# Designing a minibinder for a Chloroflexota lactoylglutathione lyase family enzyme

The chemical problem at this site is that greasy and acidic side chains sit side by side. Across a helix, loops and nearby strands, leucine, proline and aromatic rings mingle with glutamates, so a binder has to cover nonpolar surface while accommodating carboxylates. The target is a catechol 2,3-dioxygenase-like lactoylglutathione lyase family enzyme from Chloroflexota, possibly a single domain of it.

Target sequence: MAPDGNGKKQQFNVYLPPDLIREVKHTAVDRGVSLSVFVEQALRTFCHIQGGASSGEGEKGLIPLPIVYVSDLERSLQFYQALGCELVQRQRTGHWIELRMGPARLALHSMETLPEYTDKQRVDLSFESQEPLEIVQERLLAAGIPLERFVTDEAYGYSLGVRDPDGLYIQINYHEPDLYA

Starting 73-residue binder: MKVIVRKDGKILRSDENAEILADTERAIDIQLRAEGRKFLLFIRNNGTATLFELDENNKPLEQYEDVEVELID

Here is the predicted structure of the unmutated complex.
């Protein structure tokens, strides 16, 4: 019987690429934690399991939750799902949908009258793509989404622009790895 | 440049003055105008292509998969 609840740990063996192993070891050192603690925290985070490395403690800190105000909840849900957002939960009779894209969260909140918006706001909603934007662009067009700006080659990589159904401008970026090495 | 787009061997659209909007290692985007209508031709590096009809705000109106493309100087 494997040890439980008393903080005892078991050996867990995997094969990983050597450069990843090196980065994991360096990151653990940089954070001032043991390799075991770092790996456990990473796995719990990825598997969405709370509290393990610090027995009896919940996860601490604030998690950003941007709220996008929309006029039509279902129309906007379809748009953000086409961008790759995953539905997490919704109020059955409410004005609230929570979405996720990987570890990031986004909420849609319906309103009959939307706040005034201009492209000169201090905060932008943008997404970082993990795939080439030519593929993203084709997928968005196939889903019926208008492109405000087609894929553009930037000094730092690529970008494209869309608007959500209520006119909110969204830039999607793809950063070339070699430019940031 | 002149572009002819065919579907199942029949000319679907052509433009004598098509414009390349983007040319990357993965794909080429070409803007076409024919009969007062706007199109985007997306050619993948494996040679397959899709033609999108767009309105003036770049909203997709129609798409044609697996089109054949001829580029003429």
């Amino acid at each position: 019987m494997a040890p439980d609840g008393n903080g005892k740990k078991q050996q867990f063996n995997v094969y990983l690429p050597p450069d990843l192993i090196r980065e994991v070891k360096h990151t653990a050192v940089d954070r001032g934690v043991s390799l075991s603690v770092f790996v456990e925290q990473a796995l719990r985070t990825f598997c969405h399991i709370q509290g393990g490395a610090s027995s009896g403690e919940g996860e601490k800190g604030l998690i950003p939750l941007p709220i996008v105000y929309v006029s039509d909840l279902e129309r906007s849900l379809q748009f953000y799902q086409a961008l790759g957002c995953e539905l997490v939960q919704r109020q059955r009779t409410g004005h609230w949908i929570e979405l996720r894209m990987g570890p990031a969260r986004l909420a849609l909140h319906s309103m009959e009258t939307l706040p005034e918006y201009t492209d000169k706001q201090r905060v932008d909603l943008s997404f970082e793509s993990q795939e080439p934007l030519e593929i993203v662009q084709e997928r968005l067009l196939a889903a019926g989404i208008p492109l405000e700006r087609f894929v553009t080659d930037e000094a730092y990589g690529y970008s494209l622009g869309v608007r959500d159904p209520d006119g909110l401008y969204i830039q999607i970026n793809y950063h070339e790895p070699d430019l940031y090495a | 440049m002149k572009v002819i787009v065919r579907k199942d061997g029949k000319i679907l659209r052509s433009d004598e003055n098509a414009e390349i909007l983007a040319d990357t290692e993965r794909a080429i985007d070409i803007q076409l105008r024919a009969e007062g209508r706007k199109f985007l031709l997306f050619i993948r590096n494996n040679g397959t292509a899709t033609l999108f009809e767009l309105d003036e705000n770049n909203k997709p109106l129609e798409q044609y998969e697996d089109v054949e493309v001829e580029l003429i100087d």

Every structure and binding verdict here is computed, with no measured affinity behind it. Each candidate is made from the running best and compared with it, and edits always refer to binder residues.

## p.Ile20Val

For the p.Ile20Val variant, predicted binding strength holds steady. Neither side chain makes lasting contact with the target from this strand position, which may be why losing a carbon matters little. Binder Arg26 gains a salt bridge to target Glu176, without evident benefit. The starting design stays.

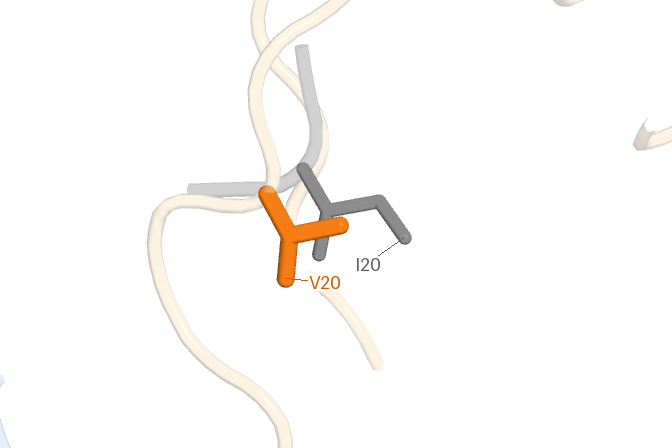
p.Ile20Val, with the old side chain gray and the new one orange; target residues, blue in these close-ups, are too distant to appear here. Each close-up shows one of several predicted models, with close polar atoms joined by dashes; some don't hold up in repeat predictions, and the text doesn't count them.

## p.Asn58Phe

If p.Asn58Phe is introduced, the predicted verdict is impairment. In its binder loop, Asn58 hydrogen-bonds to the backbone of target Leu147 and lies against target Phe150. Phenylalanine cannot make that side-chain bond, a plausible cause, though it cannot be placed reliably. Asparagine stays.

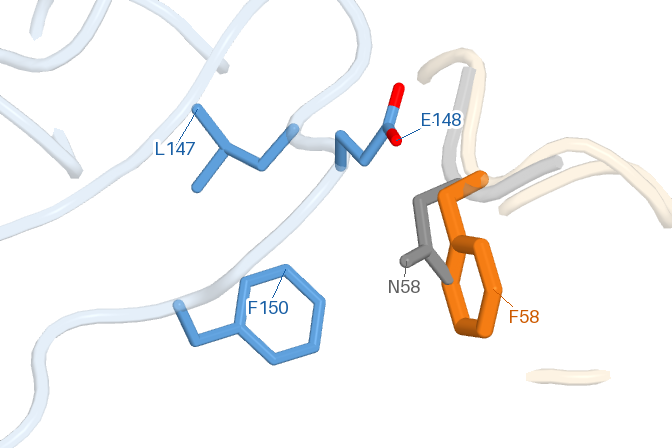
p.Asn58Phe near target Leu147, Glu148 and Phe150.

## p.Asp29Thr

Per the model, p.Asp29Thr probably leaves recognition intact. The strand residue Asp29 hydrogen-bonds to target Gln137, whereas threonine only grazes Gln137 and Glu134. Binder Leu54 picks up target Phe150, so the bond may be dispensable or compensated. The edit is not kept.

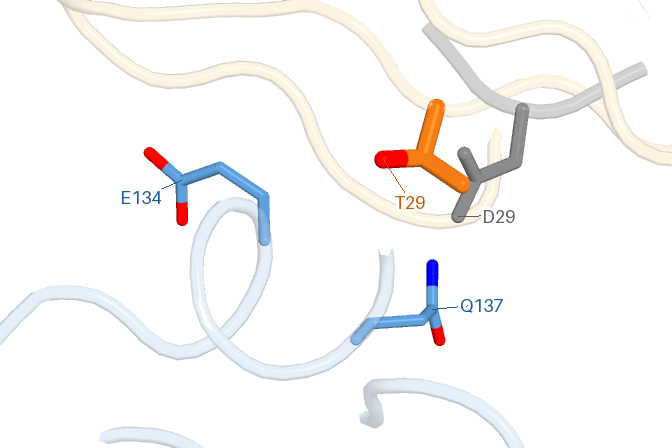
p.Asp29Thr beside target Glu134 and Gln137.

## p.Asp23Lys/p.Arg26Val

The p.Asp23Lys/p.Arg26Val variant is a keeper, predicted to bind better, and becomes the running best. On its strand, Lys23 brushes target Tyr158, where aspartate had no steady partner. In the loop, Val26 retains contact with target Pro132 but gives up arginine's salt bridge to target Glu134.

Elsewhere, binder Leu54 meets target Phe150 and binder Asn58 settles against target Leu147, although binder Asp29 now sits near the like-charged Glu134. Better packing may outweigh the lost bridge, but neither edit can be credited alone.

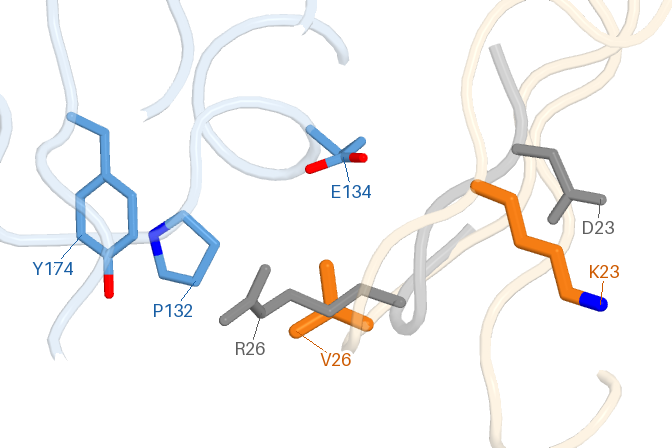
p.Asp23Lys/p.Arg26Val with target Pro132, Glu134 and Tyr174.

## p.Val26His/p.Gln63Tyr

For p.Val26His/p.Gln63Tyr, predicted binding strength shrinks. His26 rests on target Pro132 as valine did. The strand residue Tyr63 packs against target Ala142, which glutamine only skimmed, and binder Phe52 reaches Ala142 too. Even the close approach of binder Asp29 to target Glu134 disappears. These contacts do not explain the loss, and both edits are discarded.

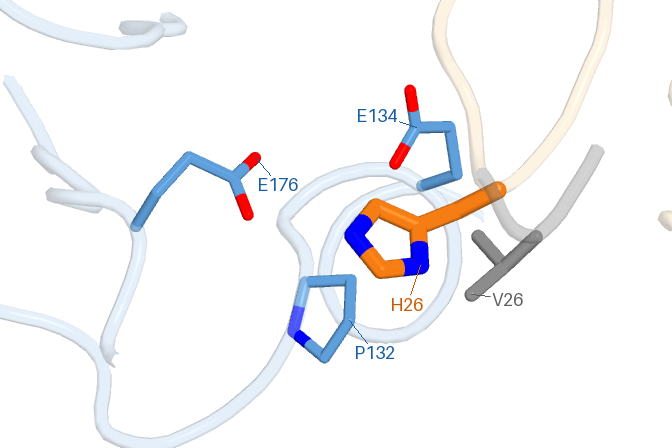
p.Val26His near target Pro132, Glu134 and Glu176.

## p.Lys23Gln/p.Asp29Glu

With p.Lys23Gln/p.Asp29Glu, the computed verdict is impairment. Gln23 loses lysine's light touch on target Tyr158. Glu29 keeps the hydrogen bond to target Gln137 but now lies against target Glu134. Removing a positive charge and extending a carboxylate toward an acidic surface could each hurt, so both remain suspects. Neither is kept.

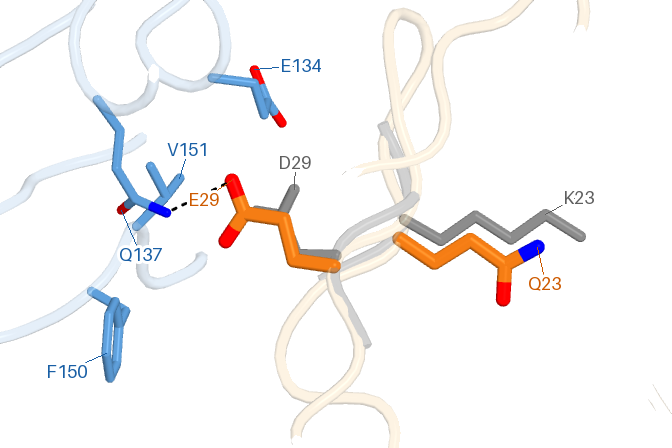
p.Lys23Gln/p.Asp29Glu with target Glu134, Gln137, Phe150 and Val151.

## p.Pro60Val

Per the model, p.Pro60Val severely impairs recognition. The loop residue Pro60 nestles against target Leu141, Gly144 and Ile145, while the valine variant yields no dependable bound structure. Valine is also nonpolar, so proline's ring shape or its restraint on the backbone is probably what matters. Proline stays.

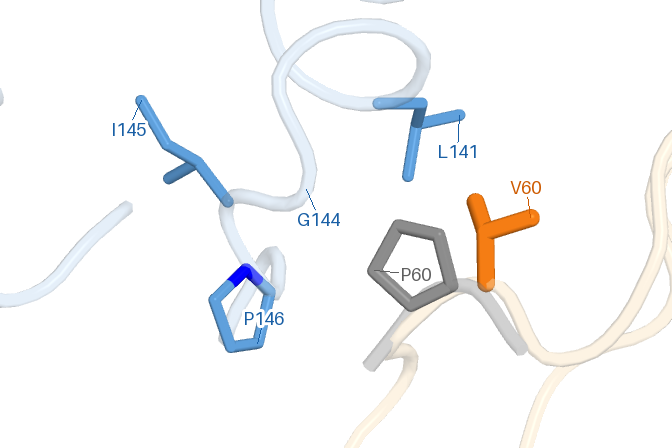
p.Pro60Val by target Leu141, Gly144, Ile145 and Pro146.

## p.Phe52Ile

The p.Phe52Ile variant is one to drop, with weaker predicted binding. From a binder strand, Phe52 covers Glu138 and Leu141 on the target helix. Isoleucine's placement is uncertain, but a shorter, branched side chain may fail to replace that flat face.

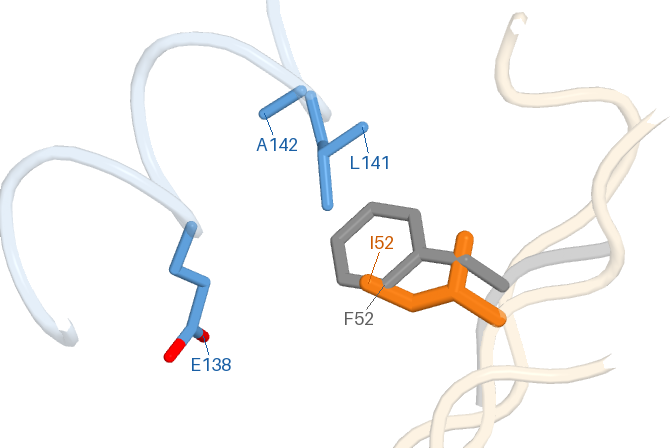
p.Phe52Ile facing target Glu138, Leu141 and Ala142.

## p.Phe52Tyr

For p.Phe52Tyr, expected binding strength falls too, again without a trustworthy bound arrangement. Tyrosine preserves the ring that covers target Glu138 and Leu141, but its hydroxyl may lack room or a partner. Together, the two substitutions suggest that neither hydrophobicity nor aromaticity alone suffices. Phenylalanine stays.

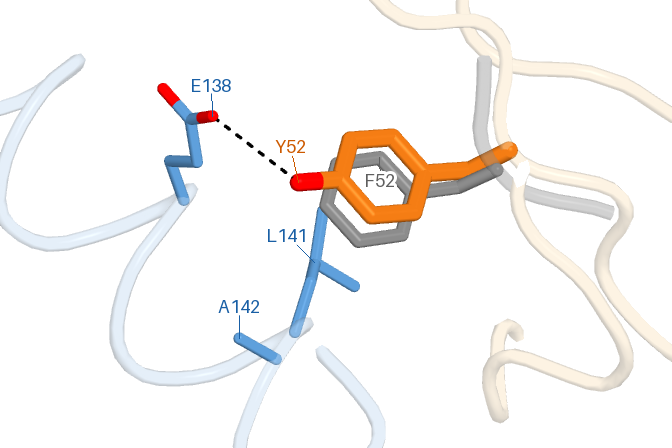
p.Phe52Tyr facing target Glu138, Leu141 and Ala142.

## p.Asn58Asp

If p.Asn58Asp is introduced, the predicted verdict is severe impairment, and it is rejected. In the running best, Asn58 bonds to the backbone of target Leu147 through both its main chain and its side chain, and packs against Leu147 and Phe150. Aspartate cannot be positioned with confidence. Like phenylalanine, it lacks a side-chain hydrogen-bond donor, and its charge may add a desolvation cost.

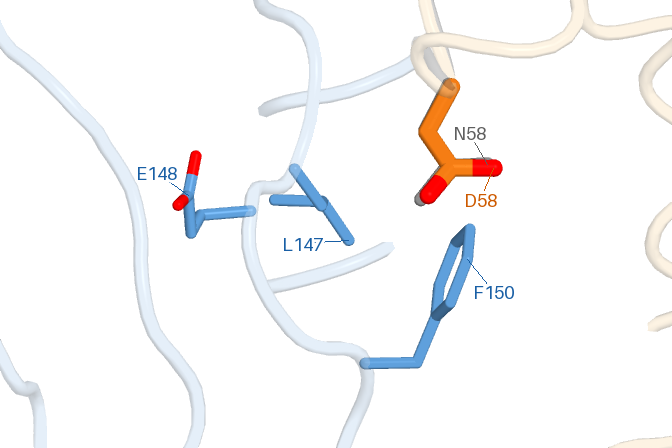
p.Asn58Asp near target Leu147, Glu148 and Phe150.

## p.Ala22Leu

Per the model, p.Ala22Leu probably enhances recognition, and it joins the running best. From its strand, alanine hardly reaches target Glu134 and Val151, whereas leucine packs against both and against Tyr158, apparently filling spare space. Binder Gln63 also meets target Ala142, and the like-charge approach of binder Asp29 to Glu134 disappears.

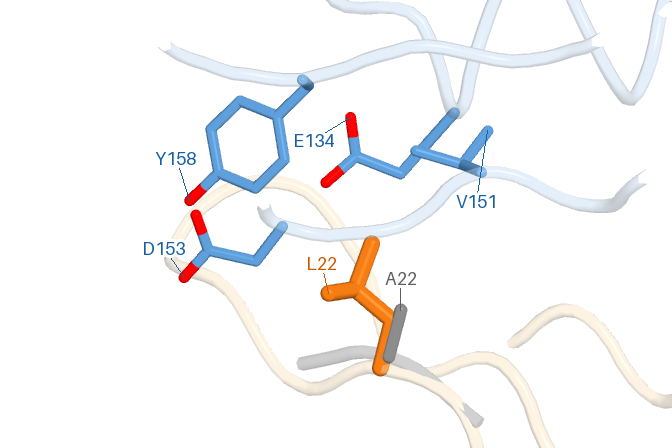
p.Ala22Leu among target Glu134, Val151, Asp153 and Tyr158.

## p.Gln31Val/p.Lys59Ile

The p.Gln31Val/p.Lys59Ile variant is predicted to bind worse, so it is dropped. On the strand, Val31 loses glutamine's faint contact with target Phe150. In the loop, Ile59 leans on target Pro146 as lysine did, but neighboring binder Asn58 loses its main-chain bond to target Leu147. A branched residue might distort this loop, though the pairing leaves the cause open.

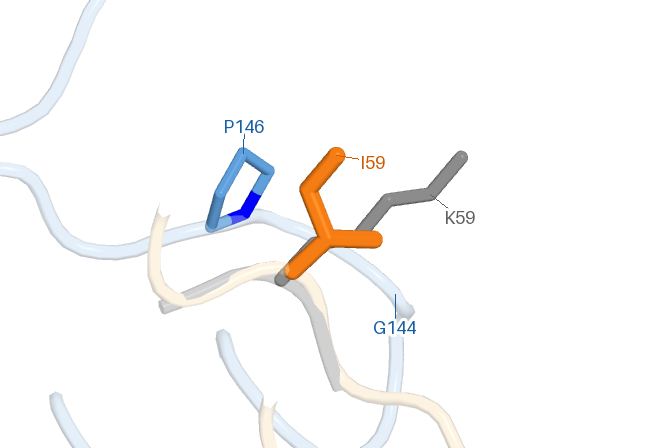
p.Lys59Ile beside target Gly144 and Pro146.

## p.Asn57Arg

For p.Asn57Arg, predicted binding strength is essentially unchanged. Both loop residues merely skim target Pro146 and Leu147, and the added charge finds no salt bridge, consistent with a peripheral position. Asparagine stays.

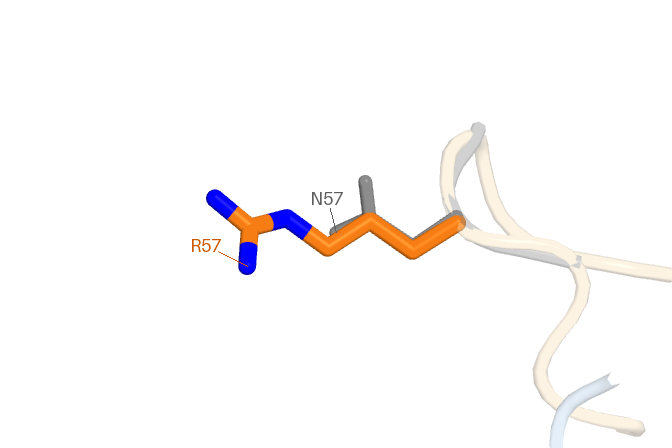
p.Asn57Arg, with no target residue near enough to draw.

## p.Leu40Ile

With p.Leu40Ile, the computed verdict is improvement, giving a new running best. Both isomers pack from the strand onto target Phe150. Binder Val26, Pro60 and Gln63 actually lose contact with target Ile135, Ile145 and Ala142, respectively, so the contacts do not account for the gain. Isoleucine's preference for strands might contribute.

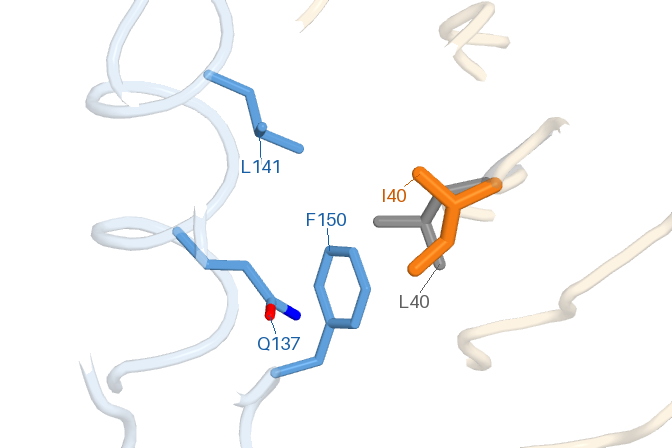
p.Leu40Ile with target Gln137, Leu141 and Phe150.

## p.Ile40Glu

Per the model, p.Ile40Glu greatly weakens recognition, and it is discarded. Glutamate still reaches target Phe150, but binder Phe42 loses target Gln137 and Leu141, and binder Asn58 loses its main-chain bond to target Leu147. A carboxylate in this nonpolar patch probably unsettles the surrounding interface.

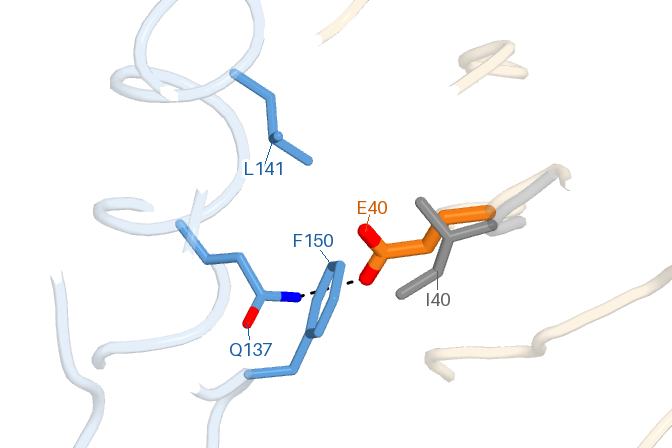
p.Ile40Glu with target Gln137, Leu141 and Phe150.

## p.Ile40Met

The p.Ile40Met variant brings no predicted gain or loss. Methionine packs against target Phe150 as isoleucine does. Since it is unbranched, branching is evidently not required, and a well-fitting nonpolar side chain seems enough. Isoleucine stays.

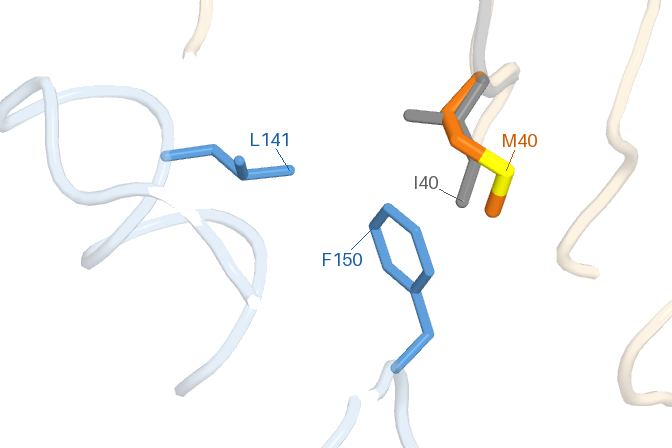
p.Ile40Met against target Leu141 and Phe150.

## What this target wants from a binder

The overall best carries p.Ala22Leu/p.Asp23Lys/p.Arg26Val/p.Leu40Ile. Its modelled interface is confident, and it is predicted to bind far better than the start.

Final sequence: MKVIVRKDGKILRSDENAEILLKTEVAIDIQLRAEGRKFILFIRNNGTATLFELDENNKPLEQYEDVEVELID

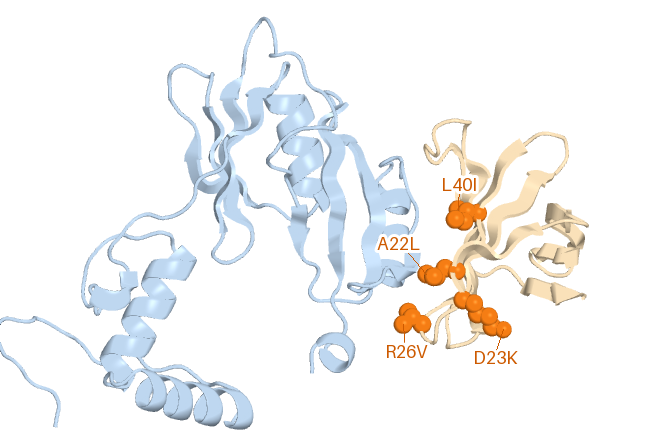
The final complex, with the target pale blue, the binder pale orange and side chains that differ from the start as orange spheres.

The predictions favor fitted nonpolar packing alongside precise hydrogen bonding. On the binder, that means leucine at 22 against target Val151 and Glu134, isoleucine or methionine at 40 against target Phe150, phenylalanine at 52 over target Leu141, and proline at 60 against target Leu141 and Gly144. Position 58 favors asparagine, whose amide can bond to the backbone of target Leu147. Lys23 and Val26 are supported only as a pair.

Binder Phe42 and Leu54 add packing, Thr24 hydrogen-bonds to target Glu134, and Arg44 forms a salt bridge with target Glu138, though none is tested by an edit. Binder positions 20 and 57 tolerate the substitutions tried, as does 29 with threonine.

The predictions argue most strongly against a carboxylate at binder position 40 or 58 and against valine in place of Pro60. They also discourage replacing Phe52, even with a close relative, or assuming that an extra contact or salt bridge will improve binding.